# Design review of a nanobody against a Chloroflexota anti-sigma factor antagonist

The target was an anti-sigma factor antagonist from Chloroflexota, a member of a protein family that helps regulate bacterial transcription.

Target sequence: MEIKTRSAGDVTIFELAGRFDNYSTPAIAEQLDRLVQVASPKIIVDLSGVTFVDSTGLATLVQGMKRSRQQSGDLLLCGLQRSVFMIFELTRLDKAFYIFVDEAHALQHFTA

Starting nanobody: QVQLQESGGGLVQAGGSLRLSCAASAAISNFDFVGWYRQAPGKERAAAAAAFLNGTTIAADSVKGRFTISRDNAKNTVYLQMNSLKPEDTAVYYCAAELPSRPGYDYWGQGTQVTVSS

In silico complex, binder last:
């Protein structure tokens, strides 16, 4: 899985591509662990290039979201393909996250 | 141009079984993903079950253990075996798919009606 990291002001954007599974999770988990150490982390995970997420990938995102909210921040998702969004629907995680069509809409959530 | 066609719907008594088919046009040898949605009268469309390229299958809690997805690669067809049907399974069932040649693009069928009488 490829990870591209960008900044938009105080917001960190992770652009992911490929498969988000137990083999690829350590790299993003390490970066998330560093970000949730700060006050009010503002994180966007862009999943537009992701074709599959397993239980390890889901757990990593949930932990990042929960830790971010504990620090008065958030972890938002955007760009979910049908295959990935259905995984969230079937596991009921679509109701746990704020999910947006793209990065621009997710950014507006942090700046509104 | 790829088309998905559902078939196998109909009227069945509670406790019965149906097998739905989702056939792709002949231009495609494999699905990247096939999912089944259903929409009951007066309700929003809901995810029911999915099969993925890696062989993983996931089902909603309401159908777990009763619905099984299987695949026939020779026919480019995915099946939804529905057992122990209940009246609340009454819905229009849709298949949706993503293909490796067009990532991020959804293909949808027109739907097949399943009616479960008590």
């Amino acid at each position: 899985m490829e990870i591209k990291t960008r900044s938009a002001g105080d917001v960190t954007i992770f652009e992911l591509a490929g498969r988000f599974d137990n083999y690829s999770t350590p790299a993003i988990a390490e970066q998330l662990d560093r970000l949730v150490q700060v006050a009010s982390p503002k994180i966007i995970v862009d999943l537009s290039g992701v074709t599959f997420v397993d239980s390890t990938g889901l757990a990593t995102l949930v932990q990042g979201m929960k830790r971010s909210r504990q620090q008065s921040g958030d972890l938002l998702l955007c760009g979910l393909q049908r295959s990935v969004f259905m995984i969230f629907e079937l596991t009921r995680l679509d109701k746990a996250f704020y999910i947006f069509v793209d990065e621009a809409h997710a950014l507006q959530h942090f700046t509104a | 141009q790829v088309q998905l066609q559902e078939s196998g719907g109909g009227l069945v008594q509670a406790g019965g079984s149906l097998r739905l088919s989702c056939a792709a046009s002949a231009a495609i040898s494999n699905f990247d993903f096939v999912g089944w949605y259903r929409q009951a009268p007066g309700k929003e469309r809901a995810a029911a079950a999915a099969a993925f390229l890696n062989g993983t299958t996931i089902a909603a809690d309401s159908v777990k253990g009763r619905f099984t997805i299987s695949r026939d690669n020779a026919k480019n067809t995915v099946y939804l075996q529905m057992n122990s049907l209940k009246p609340e399974d009454t819905a229009v069932y849709y298949c949706a798919a993503e293909l490796p040649s067009r990532p991020g693009y959804d293909y949808w069928g027109q739907g097949t009606q399943v009616t479960v009488s008590s």

The site on the target comprised a helix (Arg82, Ser83, Met86, Ile87, Glu89, Leu90), nearby loops (Arg19, Ser48, Gly49, Thr51, Phe52, Gln81, Arg92) and the strand residues Glu2 and Ala17. Numbering is sequential along each chain and follows no antibody scheme. All structures and changes in binding were computed, with nothing measured at the bench.

Mutant 1. F52L in CDR2 and E98N in CDR3 together weakened the modelled interaction, so the starting design stayed. The swaps removed an aromatic ring and a negative charge from the binder. Neither design could be placed reliably on the target, leaving no contacts to explain the result.

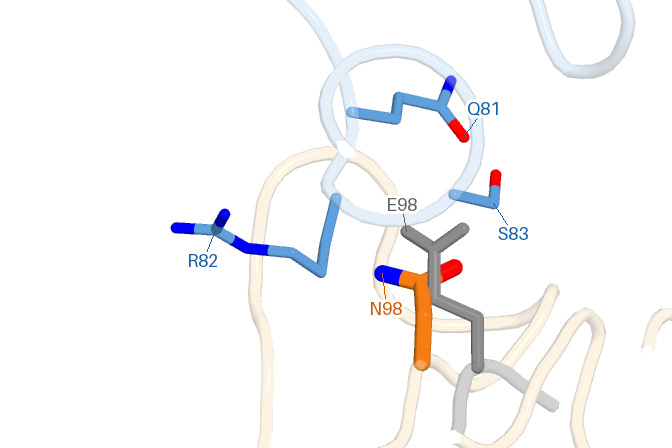
E98N is shown near target Gln81, Arg82 and Ser83, with the old side chain gray, the new one orange and target residues blue. These views use one predicted model apiece and draw its polar contacts as dashes; the text follows the consensus of the predictions, so the two can differ.

Mutant 2. N54Y in CDR2 with D106L in CDR3 was disfavored by the calculation and dropped. Both swaps replaced small polar side chains with more hydrophobic ones, but with no dependable pose before or after, the cause remained unknown.

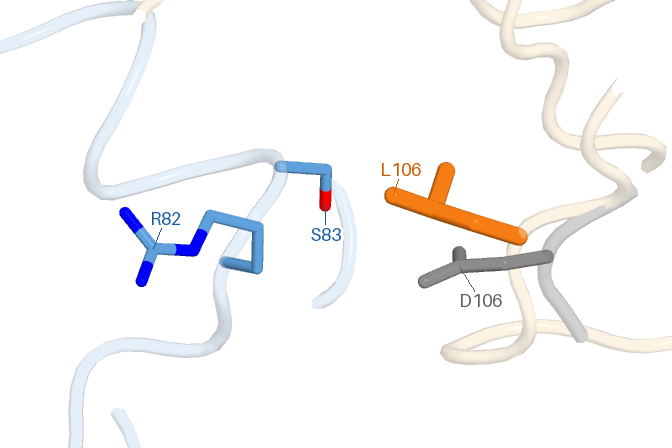
D106L is shown near target Arg82 and Ser83, with the old binder laid onto the new pose.

Mutant 3. With F33M in CDR1, the modelled interaction got stronger, and this became the best design so far. The nanobody now had a well-defined pose, in which its Met33 lay against Arg82, Ser83 and Met86 of the target helix. A flexible methionine may have fitted this uneven surface better than a rigid ring.

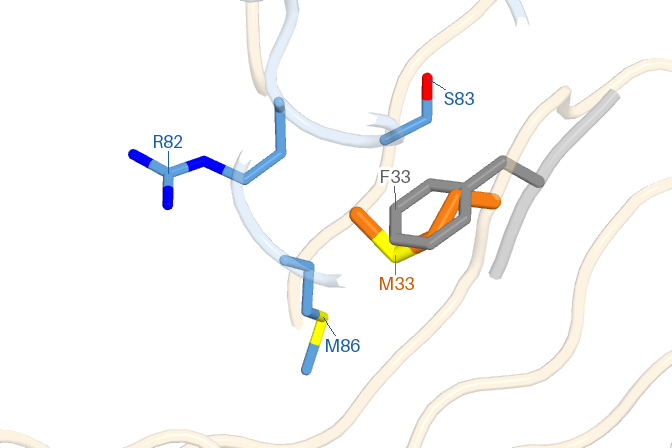
F33M is shown with target Arg82, Ser83 and Met86.

Mutant 4. E98Y in CDR3 made the modelled interaction weaker and was not kept. Binder Glu98 had rested against target Gln81 and Arg82, hydrogen bonding to the backbone of Arg82 and Ser83 and to the Ser83 side chain. With tyrosine the pose became uncertain, perhaps because the ring was too bulky for this polar spot at the start of the helix.

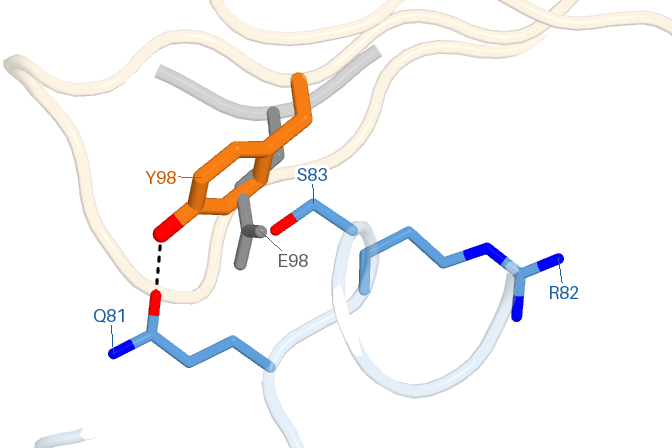
E98Y is shown with target Gln81, Arg82 and Ser83.

Mutant 5. The CDR2 swaps F52N and I58M were strongly disfavored by the calculation and discarded. Binder Phe52 had touched target Ile87, and binder Ile58 had covered target Ile87 and Leu90. The mutant had no reliable placement. Putting a polar amide beside this hydrophobic patch was a plausible cause, though the swaps were not tested apart.

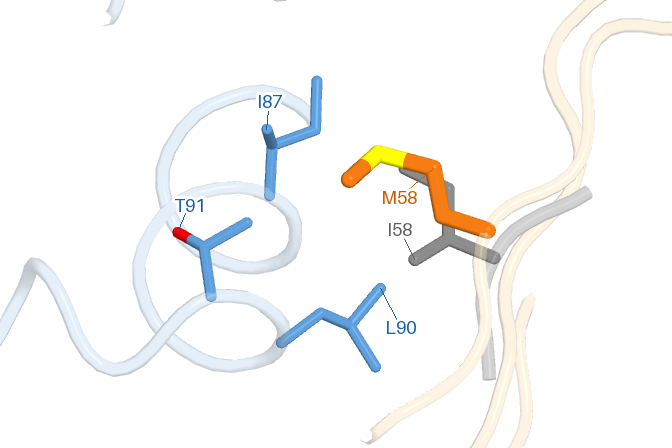
I58M is shown with target Ile87, Leu90 and Thr91.

Mutant 6. I58L in CDR2 and D106E in CDR3 strengthened the modelled interaction, and both were carried forward. Binder Leu58 met target Ile87 and Leu90 as isoleucine had, and binder Glu106 preserved the packing and salt bridge with target Arg82. Binder Pro103 lost its contact with target Gln81. Different branching or a longer reach to the arginine may have helped, but the contacts showed no clear reason for the gain.

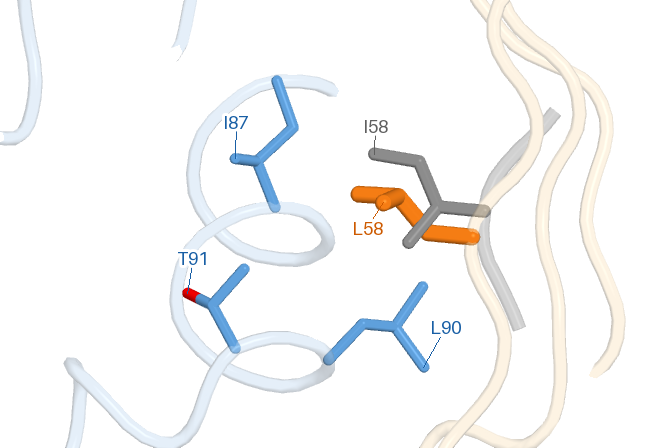
I58L is shown with target Ile87, Leu90 and Thr91.

Mutant 7. After G35P in CDR1 and A50W in CDR2, the modelled interaction was much weaker, and neither was kept. Binder Gly35 had just grazed target Met86, while binder Ala50 had sat against it. The mutant lacked a settled pose. Tryptophan may have filled the room Met86 needed, and proline may have distorted the binder's backbone.

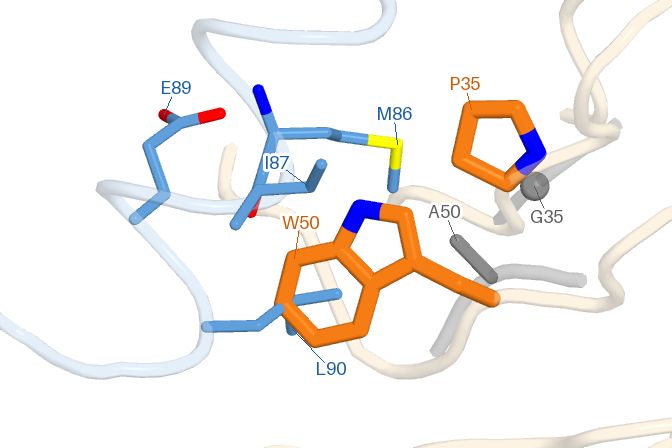
A50W and G35P are shown near target Met86, Ile87, Glu89 and Leu90, with the mutant laid onto the earlier design's pose.

Mutant 8. E106Y in CDR3 was heavily disfavored by the calculation and set aside. Binder Glu106 had formed a salt bridge with target Arg82, which a neutral tyrosine cannot do, and no trustworthy pose remained. As a single swap, it suggested that an acid opposite this arginine mattered, although added bulk could also have hurt.

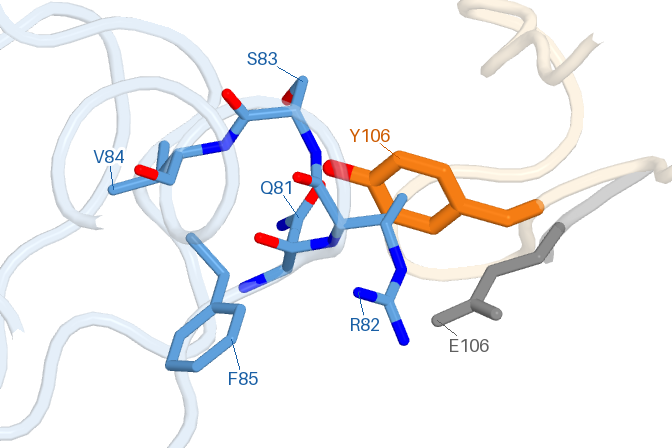
E106Y is shown near target Gln81 through Phe85, with the mutant laid onto the earlier design's pose.

Mutant 9. L58F in CDR2 weakened the modelled interaction sharply, so leucine stayed. Binder Leu58 had nestled against target Ile87 and Leu90, whereas the mutant could not be positioned with confidence. Phenylalanine is also hydrophobic, so its size or flat shape was the likelier problem.

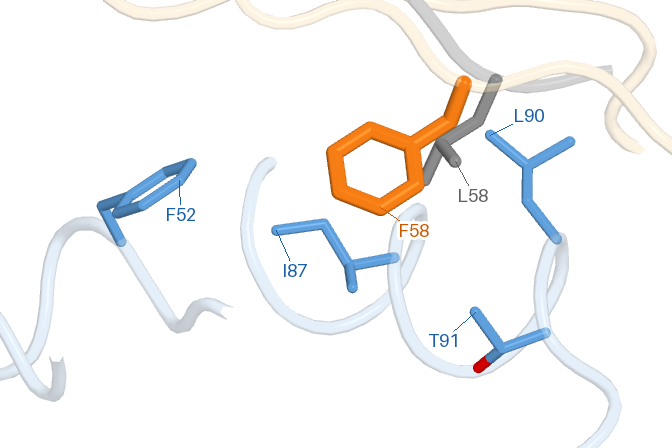
L58F is shown with target Phe52, Ile87, Leu90 and Thr91.

Mutant 10. D32E in CDR1 with E98N in CDR3 was strongly favored by the calculation and became the best design so far. Binder Asp32 had only brushed target Thr51 and Ser83. The longer Glu32 reached target Arg19 in a salt bridge and lay against target Phe52 and Ser83. Binder Asn98 kept the packing against target Arg82 and Ser83 and the hydrogen bond to the Ser83 backbone, but lost those to the Arg82 backbone and Ser83 side chain. Elsewhere, binder Phe52 gained contact with target Ser83, and binder Asn54 drew back from target Phe52. The new salt bridge was a plausible source of the gain, but neither swap was isolated.

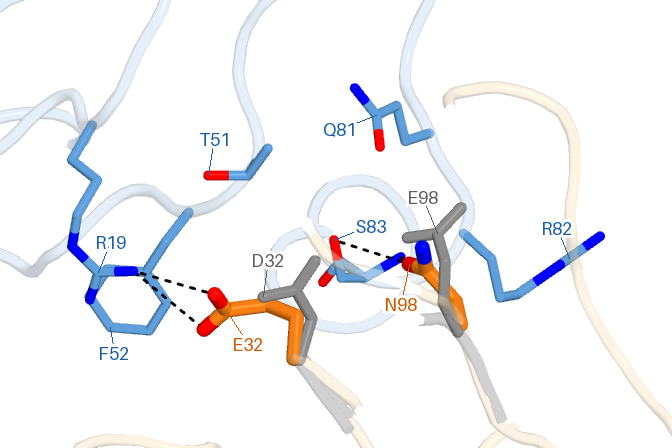
E98N and D32E are shown with target Arg19, Thr51, Phe52, Gln81, Arg82 and Ser83.

Mutant 11. N54K in CDR2 and S101G in CDR3 gave a stronger modelled interaction, and both were retained. Binder Asn54 had scarcely reached target Arg19 and Phe52, while Lys54 lay against Arg19 despite their like charges. Binder Ser101 had no lasting contact, but Gly101 made a backbone hydrogen bond to target Gln81. The binder also gained packing from Glu32 to target Thr51 and from Thr56 to target Phe52, plus a salt bridge from Arg102 to target Glu2. Glycine may have let CDR3 bend closer, though its share of the gain was unknown.

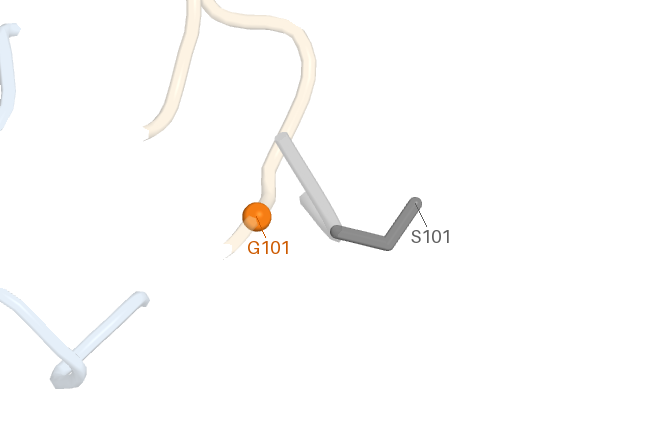
S101G is shown with no target residue close enough to be drawn.

Mutant 12. M33K in CDR1 and F52A in CDR2 left the modelled interaction far weaker and were dropped. Binder Met33 had covered target Arg82, Ser83 and Met86, and binder Phe52 had spanned target Phe52, Ser83 and Ile87. The mutant's placement was uncertain. A positive charge near target Arg82, the hollow left by the ring, or both could have been responsible.

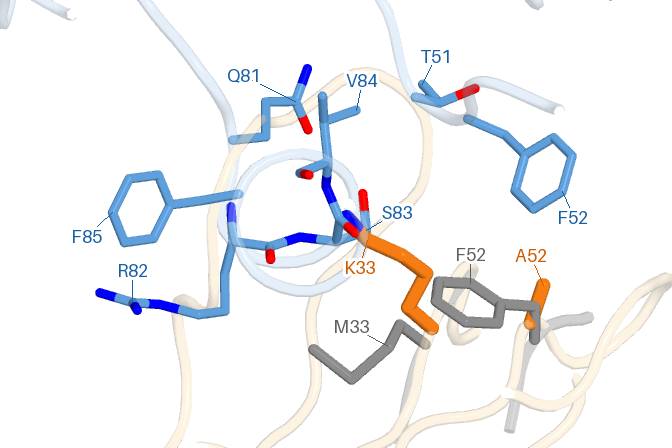
M33K and F52A are shown near target Thr51, Phe52 and Gln81 through Phe85, with the mutant laid onto the earlier design's pose.

Mutant 13. E32Q in CDR1 with E106K in CDR3 was disfavored by a wide margin in the calculation and went no further. The binder's glutamates had formed salt bridges with target Arg19 and Arg82, respectively. With one charge neutralized and the other reversed, no dependable pose emerged, consistent with those arginines preferring acidic partners.

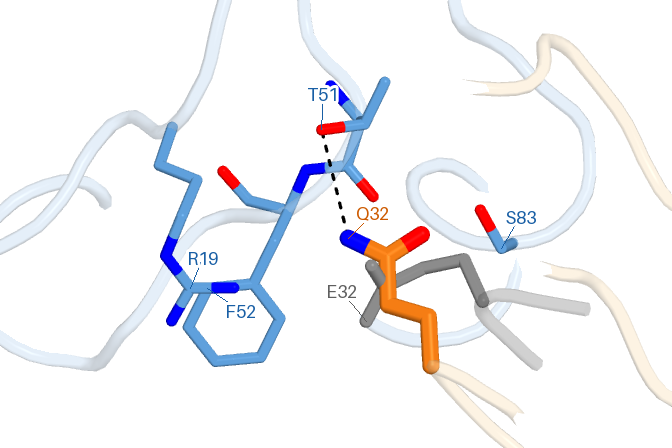
E32Q is shown with target Arg19, Thr51, Phe52 and Ser83.

Mutant 14. With L99D and G101R, both in CDR3, the modelled interaction got weaker, and the best design so far stood. Binder Leu99 had lightly touched target Gln81, and binder Gly101 had hydrogen bonded to it. Neither replacement held a steady contact. The binder also lost Lys54 packing against target Arg19, the Asn98 hydrogen bond to target Gln81 and the Arg102 salt bridge to target Glu2, suggesting that the loop had shifted.

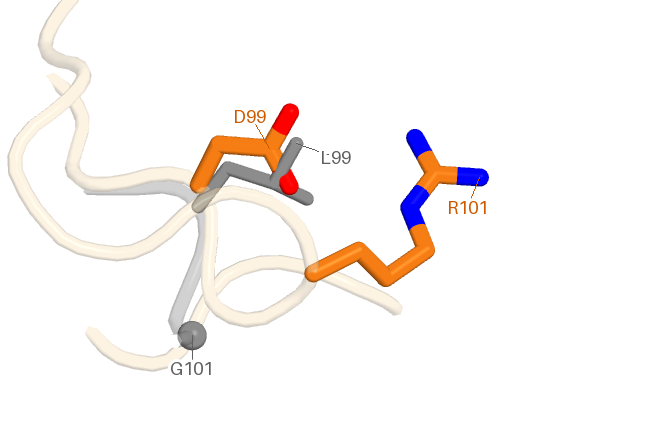
G101R and L99D are shown with the old binder laid onto the new pose and no target residue close enough to be drawn.

Mutant 15. A59H in CDR2 and N98G in CDR3 greatly weakened the modelled interaction and were discarded. Binder Ala59 had only skimmed target Leu90. In the best design so far, binder Asn98 hydrogen bonded to target Gln81 and Ser83 and to the backbone of Arg82 and Ser83. The mutant had no clear pose. Losing that amide probably hurt, though crowding by histidine could not be excluded.

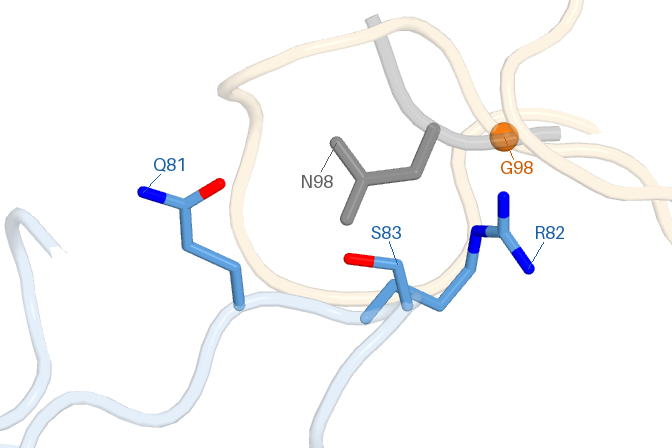
N98G is shown with target Gln81, Arg82 and Ser83.

Mutant 16. E32K in CDR1 plus G101T in CDR3 was strongly disfavored by the calculation and not kept. Binder Glu32 had paired with target Arg19 and touched Thr51 and Ser83, whereas Lys32 hydrogen bonded to target Gln81. Binder Thr101 lost glycine's bond to Gln81 and found no steady partner. Binder Lys54, Asn98 and Pro100 lost their links to target Arg19, Gln81 and Thr51, respectively. Charge repulsion and a stiffer loop were both plausible causes.

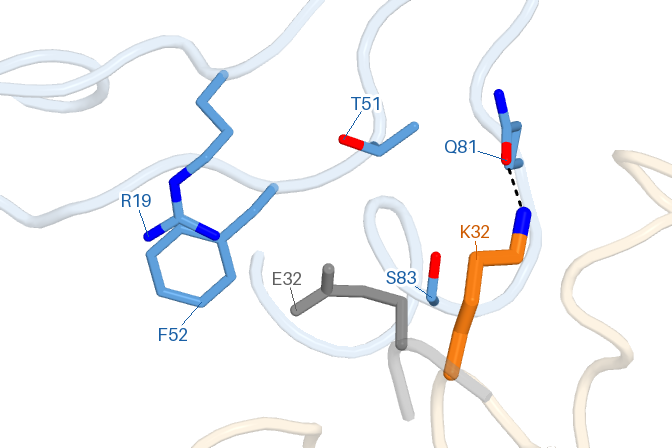
E32K is shown with target Arg19, Thr51, Phe52, Gln81 and Ser83.

The best design overall was mutant 11, which carried D32E, F33M, N54K, I58L, E98N, S101G and D106E. Its interface was confidently predicted, and its modelled interaction was far stronger than that of the starting design.

Final nanobody: QVQLQESGGGLVQAGGSLRLSCAASAAISNFEMVGWYRQAPGKERAAAAAAFLKGTTLAADSVKGRFTISRDNAKNTVYLQMNSLKPEDTAVYYCAANLPGRPGYEYWGQGTQVTVSS

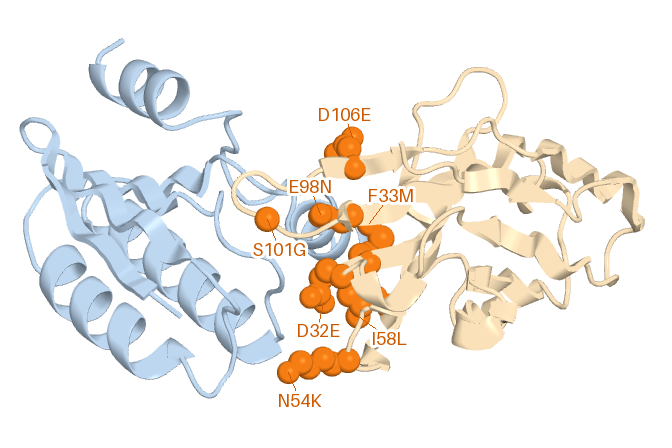
The final complex is shown with the target pale blue, the binder pale orange and the side chains that differ from the start as orange spheres.

The predictions favored a binder that covered the hydrophobic face of the target helix and offered acids to the nearby arginines. Around target Met86, Ile87 and Leu90, that meant a flexible Met33, a small Ala50, an aromatic Phe52 and an aliphatic Leu58 on the binder. Glutamates suited binder positions 32 and 106, opposite target Arg19 and Arg82. In CDR3, a compact, hydrogen-bonding Asn98 suited the start of the target helix, and Gly101 accompanied a loop shape that brought binder Arg102 to target Glu2. The binder's framework made contacts that no swap tested, including Tyr37 with target Arg82, Met86 and Glu89, Trp108 with Arg82, and Asp61 with Arg92.

Single swaps showed that the calculation disfavored the aromatic rings tried at binder positions 33, 58, 98 and 106. Paired swaps argued, less firmly, against lysine at 32, 33 or 106, removing the ring at 52 or the side chain at 98, replacing Gly101, and placing proline at 35 or tryptophan at 50 beside target Met86.